Designing a minibinder for an Arthrobacter protein

How can a small helical binder cover a surface that mixes aromatic and aliphatic side chains with charges of both signs? Nonpolar groups benefit from burial, while polar groups need partners to replace the water they lose. The target posing this problem is an unannotated protein from Arthrobacter sp. H5, or possibly one domain of it.

Target sequence: MGSNKPRNERVRKGPAKCRVCNKALVTAQERTLGHCHACPVDRDEHTFGALRQWRLELSRERQVPAYIICTDATLLAIAEQKPDSLDALASIPGIGPAKLTEFGEELLDVVRAQS

Starting binder: SPGRLSAEQREFLEEIAESDEEFRELLRRTERRGEAALVELYRVTKAADDGKATEEQLAFIRRIMQ

The predicted pose of the binder on its target:
Amino acid sequence: MGSNKPRNERVRKGPAKCRVCNKALVTAQERTLGHCHACPVDRDEHTFGALRQWRLELSRERQVPAYIICTDATLLAIAEQKPDSLDALASIPGIGPAKLTEFGEELLDVVRAQS
Amino acid sequence: SPGRLSAEQREFLEEIAESDEEFRELLRRTERRGEAALVELYRVTKAADDGKATEEQLAFIRRIMQ
Repeated sequence: MGSNKPRNERVRKGPAKCRVCNKALVTAQERTLGHCHACPVDRDEHTFGALRQWRLELSRERQVPAYIICTDATLLAIAEQKPDSLDALASIPGIGPAKLTEFGEELLDVVRAQS
Repeated sequence: SPGRLSAEQREFLEEIAESDEEFRELLRRTERRGEAALVELYRVTKAADDGKATEEQLAFIRRIMQ
């Protein structure tokens, strides 16, 4: 008992290939978003703005840089994918178990409010 | 070694810096403080990513950004 390989406890990295054109993703931001920069994806600017405002308020409260809460790439991925459940949110690179537990419902509330 | 970033640890920080202007500034300031500070930045950022950063570790970041 206890011979199981430890699961990766890191925040999950995004896919290696673009979900639109299937070409290899080059930058870390592209891997977080799941698509290359050139492929058109509908970005919900209102949702992204609301997520950035939520993060700003939280970062001020905790007195930490905003990236400590969530990176822009992660928030942009949320705005593009618009998860409607904790399970869907958990699939986004940058959202690990700790962030899901601590912020998951808040993130979903922000996304829902923009619909 | 505890006083120097590995290649993997440096890549982790650089991937964040790729898409985050605020982090790029933090990284630049930390580099000016020396390699030991970079190791600590890695440890704090990794701990924060895992939801385990202590207040002392977060205070390290605050001091650099002031």

All structures and binding effects here are computed, and none has been measured. Each variant is built on and compared with the current lead, initially the starting binder. Changes are always to the binder, and target residues are marked as such.

1. Leu41 grazes target Tyr67, Ala48 rests against target Ile68, and loop residue Gly51 brushes target Ala98. What follows from Leu41→Pro, Ala48→Leu and Gly51→Pro? Prediction: Computed binding goes down sharply, and the starting binder stays. No reliable pose emerges, so contacts cannot explain the loss. Proline may disrupt helix 3 or the following loop, and leucine may crowd the interface.

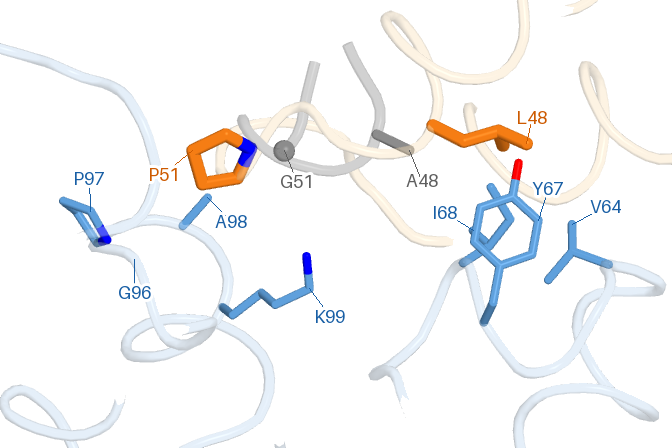
Ala48→Leu and Gly51→Pro on the earlier pose near target Ile68 and Ala98, with old side chains gray, new ones orange and target residues blue. These views use one predicted model apiece and draw its polar contacts as dashes; the description keeps to bonds found in a majority of the models.

2. Loop residue Asp20 skims target Tyr67, Thr71 and Asp72, while Phe23 in helix 2 leans on that tyrosine. In helix 3, Lys46 has no steady partner and Asp49 grazes target Val11 and Lys99. What do Asp20→Glu, Phe23→Ala, Lys46→Arg and Asp49→Glu do? Prediction: Predicted affinity increases, making this the current lead. Glu20, Ala23 and Ile16 all contact target Tyr67. Glu20 hydrogen-bonds to the backbone of target Asp72 despite their like charges, and Glu49 meets target Val11 and makes a backbone hydrogen bond with target Lys99. Longer acids may reach further while alanine makes room, though no change is tested alone.

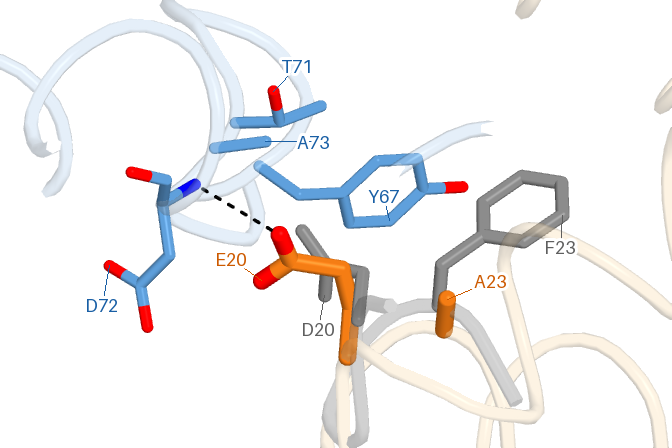
Asp20→Glu and Phe23→Ala beside target Tyr67, Thr71 and Asp72.

3. Glu15 in helix 1 lies against target Ala28, Asp50 in helix 3 forms a salt bridge with target Arg10, and Met65 in helix 4 brushes target Pro65. How do Glu15→Phe, Asp50→Leu and Met65→Val fare? Prediction: They are expected to reduce affinity and are dropped. Phe15 keeps its partner and Val65 settles against the proline, but Leu50 only grazes target Ala98, and Glu49 leaves target Val11. The lost salt bridge may outweigh the added packing.

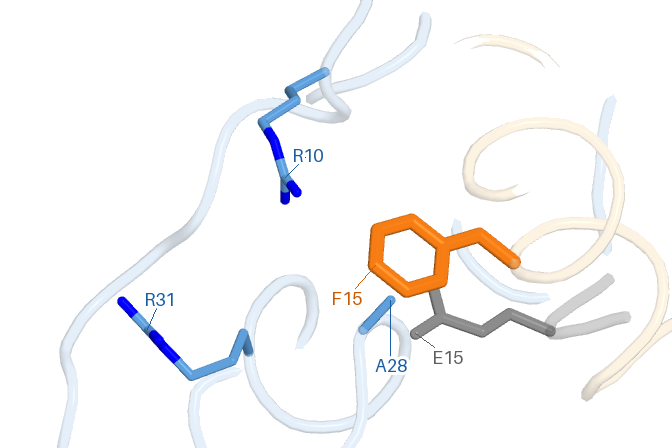
Glu15→Phe with target Arg10, Ala28 and Arg31.

4. Glu8 and Thr30 lack steady target contacts, whereas loop residue Lys52 touches target Ala98 and forms a salt bridge with target Glu9. What comes of Glu8→Asp, Thr30→Ala and Lys52→Val? Prediction: Computed binding is about level, so the current lead stands. Val52 still touches target Glu9, and Arg46 now meets target Arg10. The salt bridge may be worth little, as is common for exposed ion pairs, or the new contact may compensate.

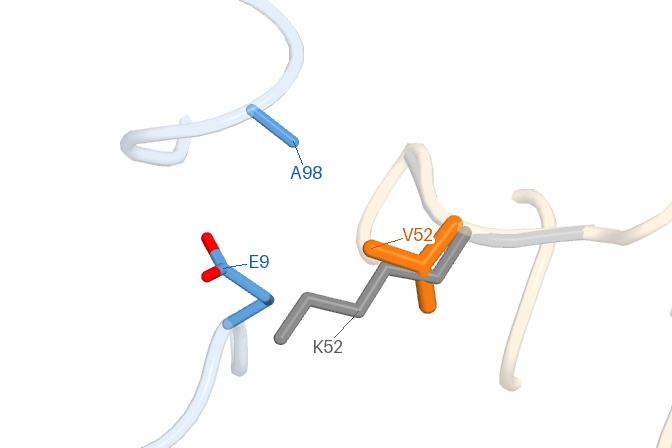
Lys52→Val beside target Glu9 and Ala98.

5. Ala23 sits against target Tyr67, Glu49 engages target Val11 and Lys99, Lys52 pairs with target Glu9, and Thr54 has no steady partner. What happens with Ala23→Met, Glu49→Ile, Lys52→Val and Thr54→Ser? Prediction: The set is predicted to destabilize the complex greatly and is discarded. In a different pose, Met23 hardly reaches the tyrosine and the other three make no lasting contact. Since Val52 is tolerated in variant 4, Met23 and Ile49 are likelier causes.

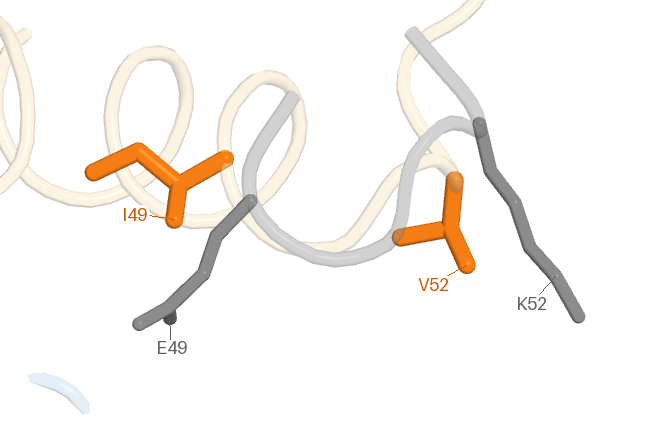
Glu49→Ile and Lys52→Val, with the earlier binder laid onto the variant's pose.

6. Glu15 touches target Ala28, Glu20 spans target Tyr67 and Asp72, and Leu58 in helix 4 rests on target Val64. What is the effect of Glu15→Gln, Glu20→Asn and Leu58→Arg? Prediction: Predicted affinity decreases steeply, leaving the current lead in place. The binder cannot be placed reliably, so explanations are tentative: asparagine is shorter than glutamate, and arginine brings charge to a nonpolar contact.

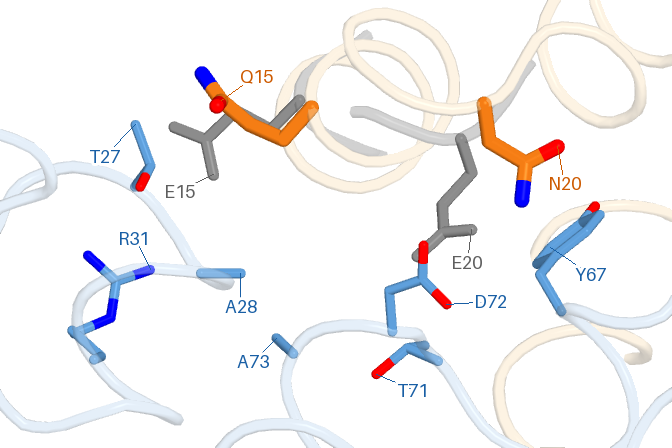
Glu15→Gln and Glu20→Asn with target Ala28, Arg31, Tyr67 and Asp72.

7. In helix 2, Glu22 touches target Pro65 and hydrogen-bonds to the backbone of target Ala66, while Leu26 lies on target Tyr67. Thr45 grazes that tyrosine, and Glu49 engages target Val11 and Lys99. What do Glu22→Phe, Leu26→Asn, Thr45→Phe and Glu49→Ile bring? Prediction: Computed binding goes far down, and none is kept. The binder sits differently, with all four positions out of steady contact. Removing polar anchors while reshaping the tyrosine's surroundings probably undoes the fit.

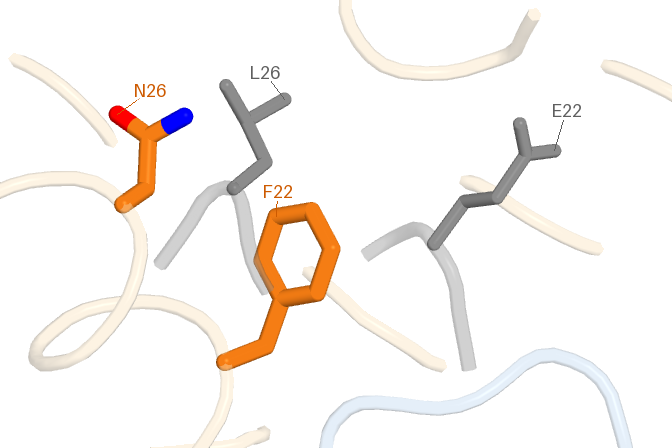
Glu22→Phe and Leu26→Asn, with the earlier binder superimposed on the variant's pose.

8. Glu20 and Ala23 both meet target Tyr67, Glu20 also bonds to target Asp72, and Glu49 reaches target Val11 and Lys99. How does the complex respond to Glu20→Asp, Ala23→Phe and Glu49→Arg? Prediction: This variant is expected to reduce affinity greatly and is set aside. The pose shifts, and Glu18 bonds to the backbone of target Ala28. Phe23 contacts the tyrosine, but Asp20 and Arg49 only skim the target. Shorter reach at 20 and a positive charge near target Lys99 may both contribute.

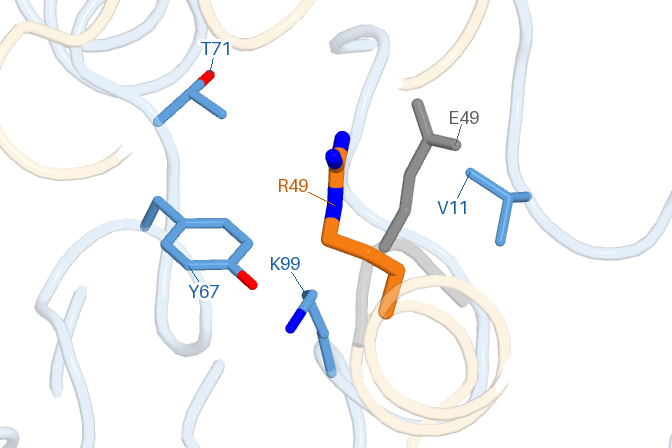
Glu49→Arg with target Val11, Tyr67, Thr71 and Lys99.

9. Glu20 engages target Tyr67 and Asp72, Gly51 brushes target Ala98 and Lys99, and Leu58 meets target Val64. What results from Glu20→Tyr, Gly51→Trp and Leu58→Tyr? Prediction: Predicted affinity decreases greatly, and the current lead remains. In a shifted pose, Trp51 lies against target residues including Cys70, Ile95 and Phe103, and Tyr58 extends to target Ile68 and Lys99. However, positions 20 and 49 lose their hydrogen bonds. The rings may gain their contacts by displacing a better arrangement.

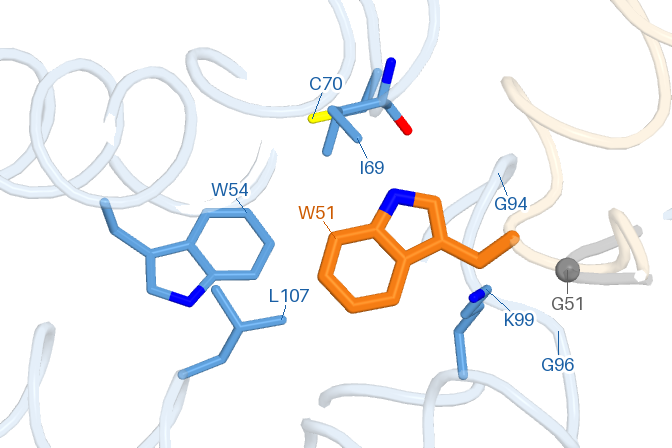
Gly51→Trp among target Cys70, Gly94, Lys99 and Leu107.

10. Glu15 touches target Ala28, Glu22 holds target Pro65 and Ala66, and Lys52 pairs with target Glu9. Binder Arg62 meets target Gln63 and bonds to the backbone of the target's own Arg62. What about Glu15→Leu, Glu22→Phe, Lys52→Asn and Arg62→Tyr? Prediction: These changes are predicted to destabilize the complex severely and are not retained. Phe22 lies along target Arg60 and Gln63 through Pro65, and Tyr62 meets target Val64, but positions 15, 20 and 52 lose their contacts as the binder moves. Ring packing apparently cannot replace the hydrogen bonds to the target's backbone.

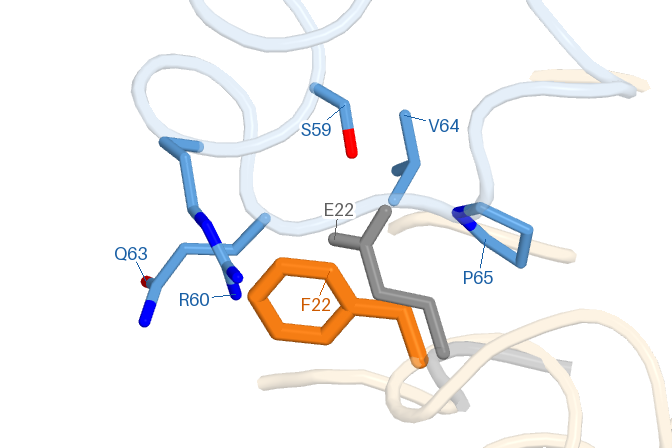
Glu22→Phe near target Arg60, Gln63, Val64 and Pro65, with the earlier binder laid onto the variant's pose.

11. Glu8 and Val44 have no steady target partners, while Ala23 rests on target Tyr67 and Thr45 grazes it. Where do Glu8→Asp, Ala23→Met, Val44→Ala and Thr45→Ser take the design? Prediction: Computed binding goes down, so the current lead holds. Ser45 hydrogen-bonds to the tyrosine, and helix 1 gains polar contacts with target Gln29, Arg31 and Thr32. Yet the shifted pose costs positions 20 and 23 their contacts. As in variant 5, methionine may fit poorly where alanine sits.

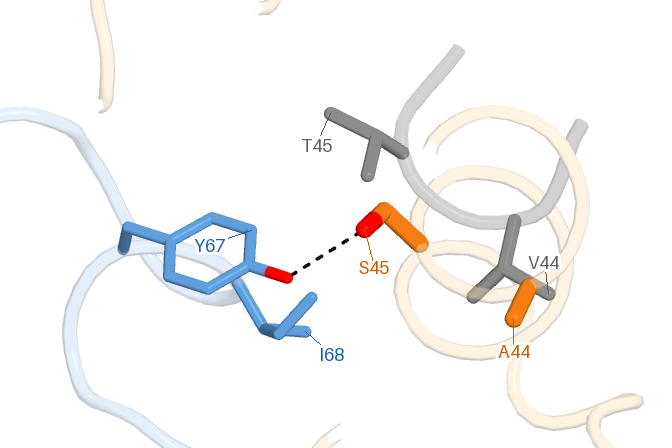
Thr45→Ser and Val44→Ala near target Tyr67 and Ile68.

12. Ser19, ending helix 1, brushes target Gln29, and Glu21, beginning helix 2, has no steady partner. Lys52 contacts target Glu9 and Ala98. What follows from Ser19→Asp, Glu21→Pro and Lys52→Val? Prediction: The variant is expected to enhance affinity and becomes the current lead. Asp19 lies against target Gln29 and hydrogen-bonds to its backbone. As the pose shifts, Glu22 replaces Leu26 against target Tyr67, Glu49 leaves target Val11, and Val52 merely skims target Ala98. Pro21 makes no lasting contact, but proline suits a helix's first turn and may steady this corner alongside the new bond.

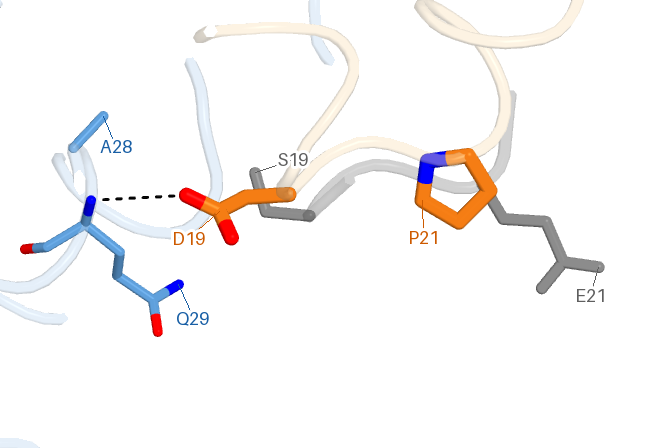
Ser19→Asp and Glu21→Pro near target Ala28 and Gln29.

13. Glu20 now contacts target Tyr67, Thr71 and Asp72, Glu22 spans target Pro65 through Tyr67, and Ile61 in helix 4 touches that proline. What do Glu20→Arg, Glu22→Asp and Ile61→Val do? Prediction: Predicted affinity decreases sharply, and the changes are dropped. Arg20 scarcely reaches target Asp72 despite their opposite charges, Asp22 keeps its hydrogen bond but loses the tyrosine, and Val61 moves to target Val64 and Ile68. Asp19 and Glu49 also lose their backbone bonds. Fit at position 20 seems to matter more than charge matching.

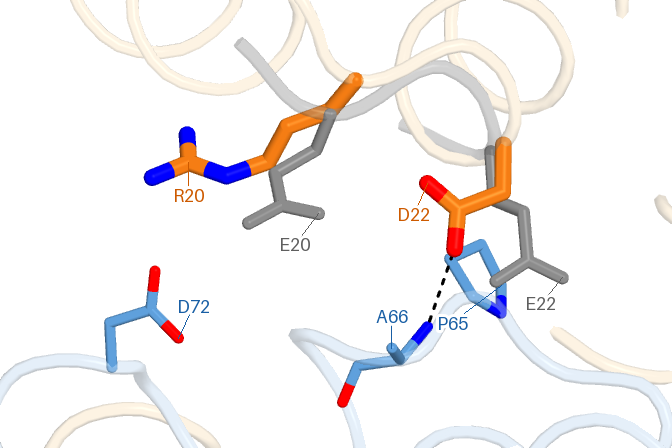
Glu20→Arg and Glu22→Asp near target Pro65, Ala66 and Asp72, with the earlier binder laid onto the variant's pose.

14. Loop residues Gly3 and Thr54 make no steady target contact, while Glu20 engages target Tyr67, Thr71 and Asp72. How do Gly3→Glu, Glu20→Asp and Thr54→Glu fare? Prediction: They are predicted to destabilize the complex, so the current lead stays. Asp20 only brushes the tyrosine, and Asp19 loses its hydrogen bond, although Ala48 and Gly51 gain backbone bonds with target Lys99. Shortening residue 20 by one methylene is the likeliest cause, since the other changed residues remain out of contact.

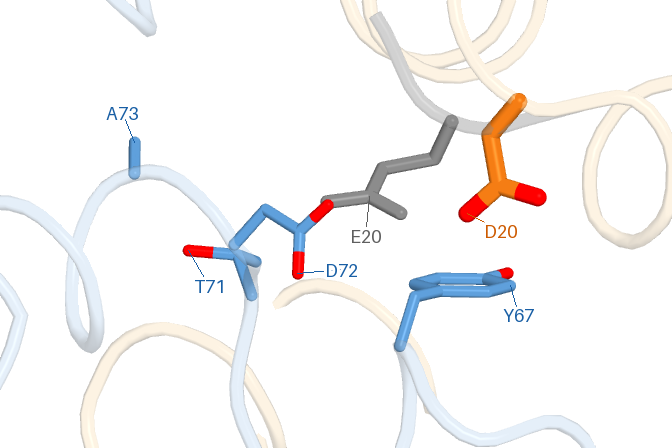
Glu20→Asp beside target Tyr67, Thr71 and Asp72.

15. Ile16, Glu22 and Ala23 gather around target Tyr67, Glu22 also bonds to target Ala66, and Leu58 rests on target Val64. What happens with Ile16→Ala, Glu22→Asp, Ala23→Phe and Leu58→Arg? Prediction: Computed binding goes down by a wide margin, and the variant is discarded. Ala16 and Phe23 still touch the tyrosine, but Asp22 retains only target Pro65, and Arg58 sits close to target Arg62. Charge repulsion, the lost hydrogen bond and bulk at 23 could each contribute.

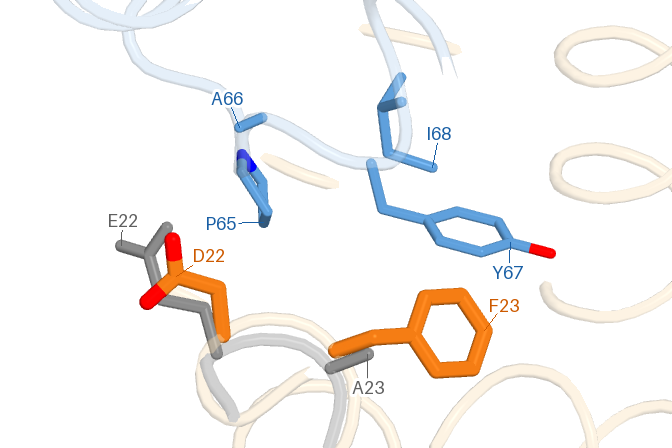
Glu22→Asp and Ala23→Phe with target Pro65, Ala66, Tyr67 and Ile68.

16. Glu15 forms a salt bridge with target Arg31, Asp19 bonds to target Gln29, Ala48 touches target Ile68, and Glu49 bonds to target Lys99. What comes of Glu15→Ile, Asp19→Gln, Ala48→Glu and Glu49→Phe? Prediction: The combination is expected to reduce affinity greatly and is not kept. No dependable pose is available to show why. Plausibly, it removes useful polar contacts while pressing a charge against the target's isoleucine.

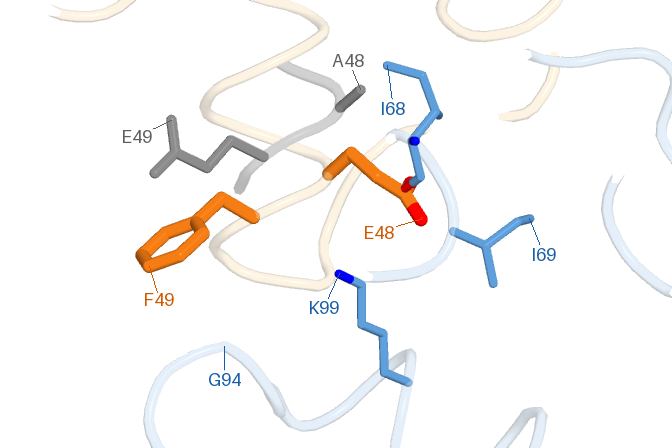
Ala48→Glu and Glu49→Phe with target Ile68, Ile69, Gly94 and Lys99.

The best design overall is variant 12, with predicted binding far better than the starting binder's. It carries Ser19→Asp, Asp20→Glu, Glu21→Pro, Phe23→Ala, Lys46→Arg, Asp49→Glu and Lys52→Val.

Final binder: SPGRLSAEQREFLEEIAEDEPEARELLRRTERRGEAALVELYRVTRAAEDGVATEEQLAFIRRIMQ

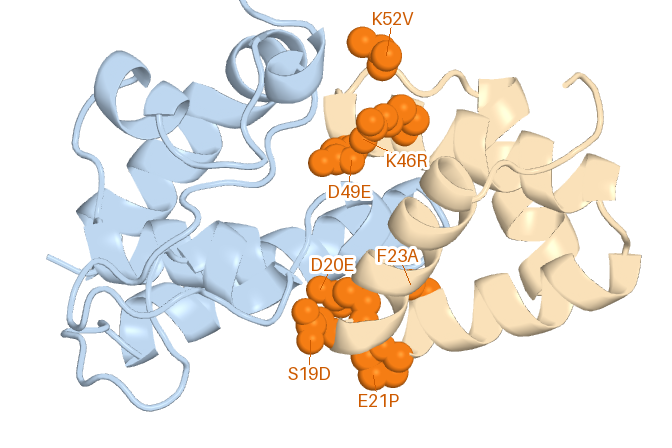
The whole final complex, with the target pale blue, the binder pale orange and side chains that differ from the start as orange spheres.

The predictions favor a binder that surrounds target Tyr67 with nonpolar Ile16, small Ala23 and glutamates at 20 and 22, which also hydrogen-bond to the target backbone at Asp72 and Ala66, respectively. Further polar contacts join Glu15 to target Arg31, Asp19 to target Gln29, Glu49 to target Lys99, and binder Arg62 to the backbone of target Arg62. Aliphatic side chains complete the interface, with Ala48 on target Ile68, Leu58 on target Val64 and Ile61 on target Pro65. Proline is accommodated at 21, and position 52 needs no salt bridge.

Because the changes come in groups, individual preferences remain inferences. The predictions argue against shortening or replacing the glutamates at 20, 22 and 49, enlarging residues 23, 48 or 51, placing arginine at 58, and trading hydrogen bonds to the target's backbone for bulky aromatic contacts.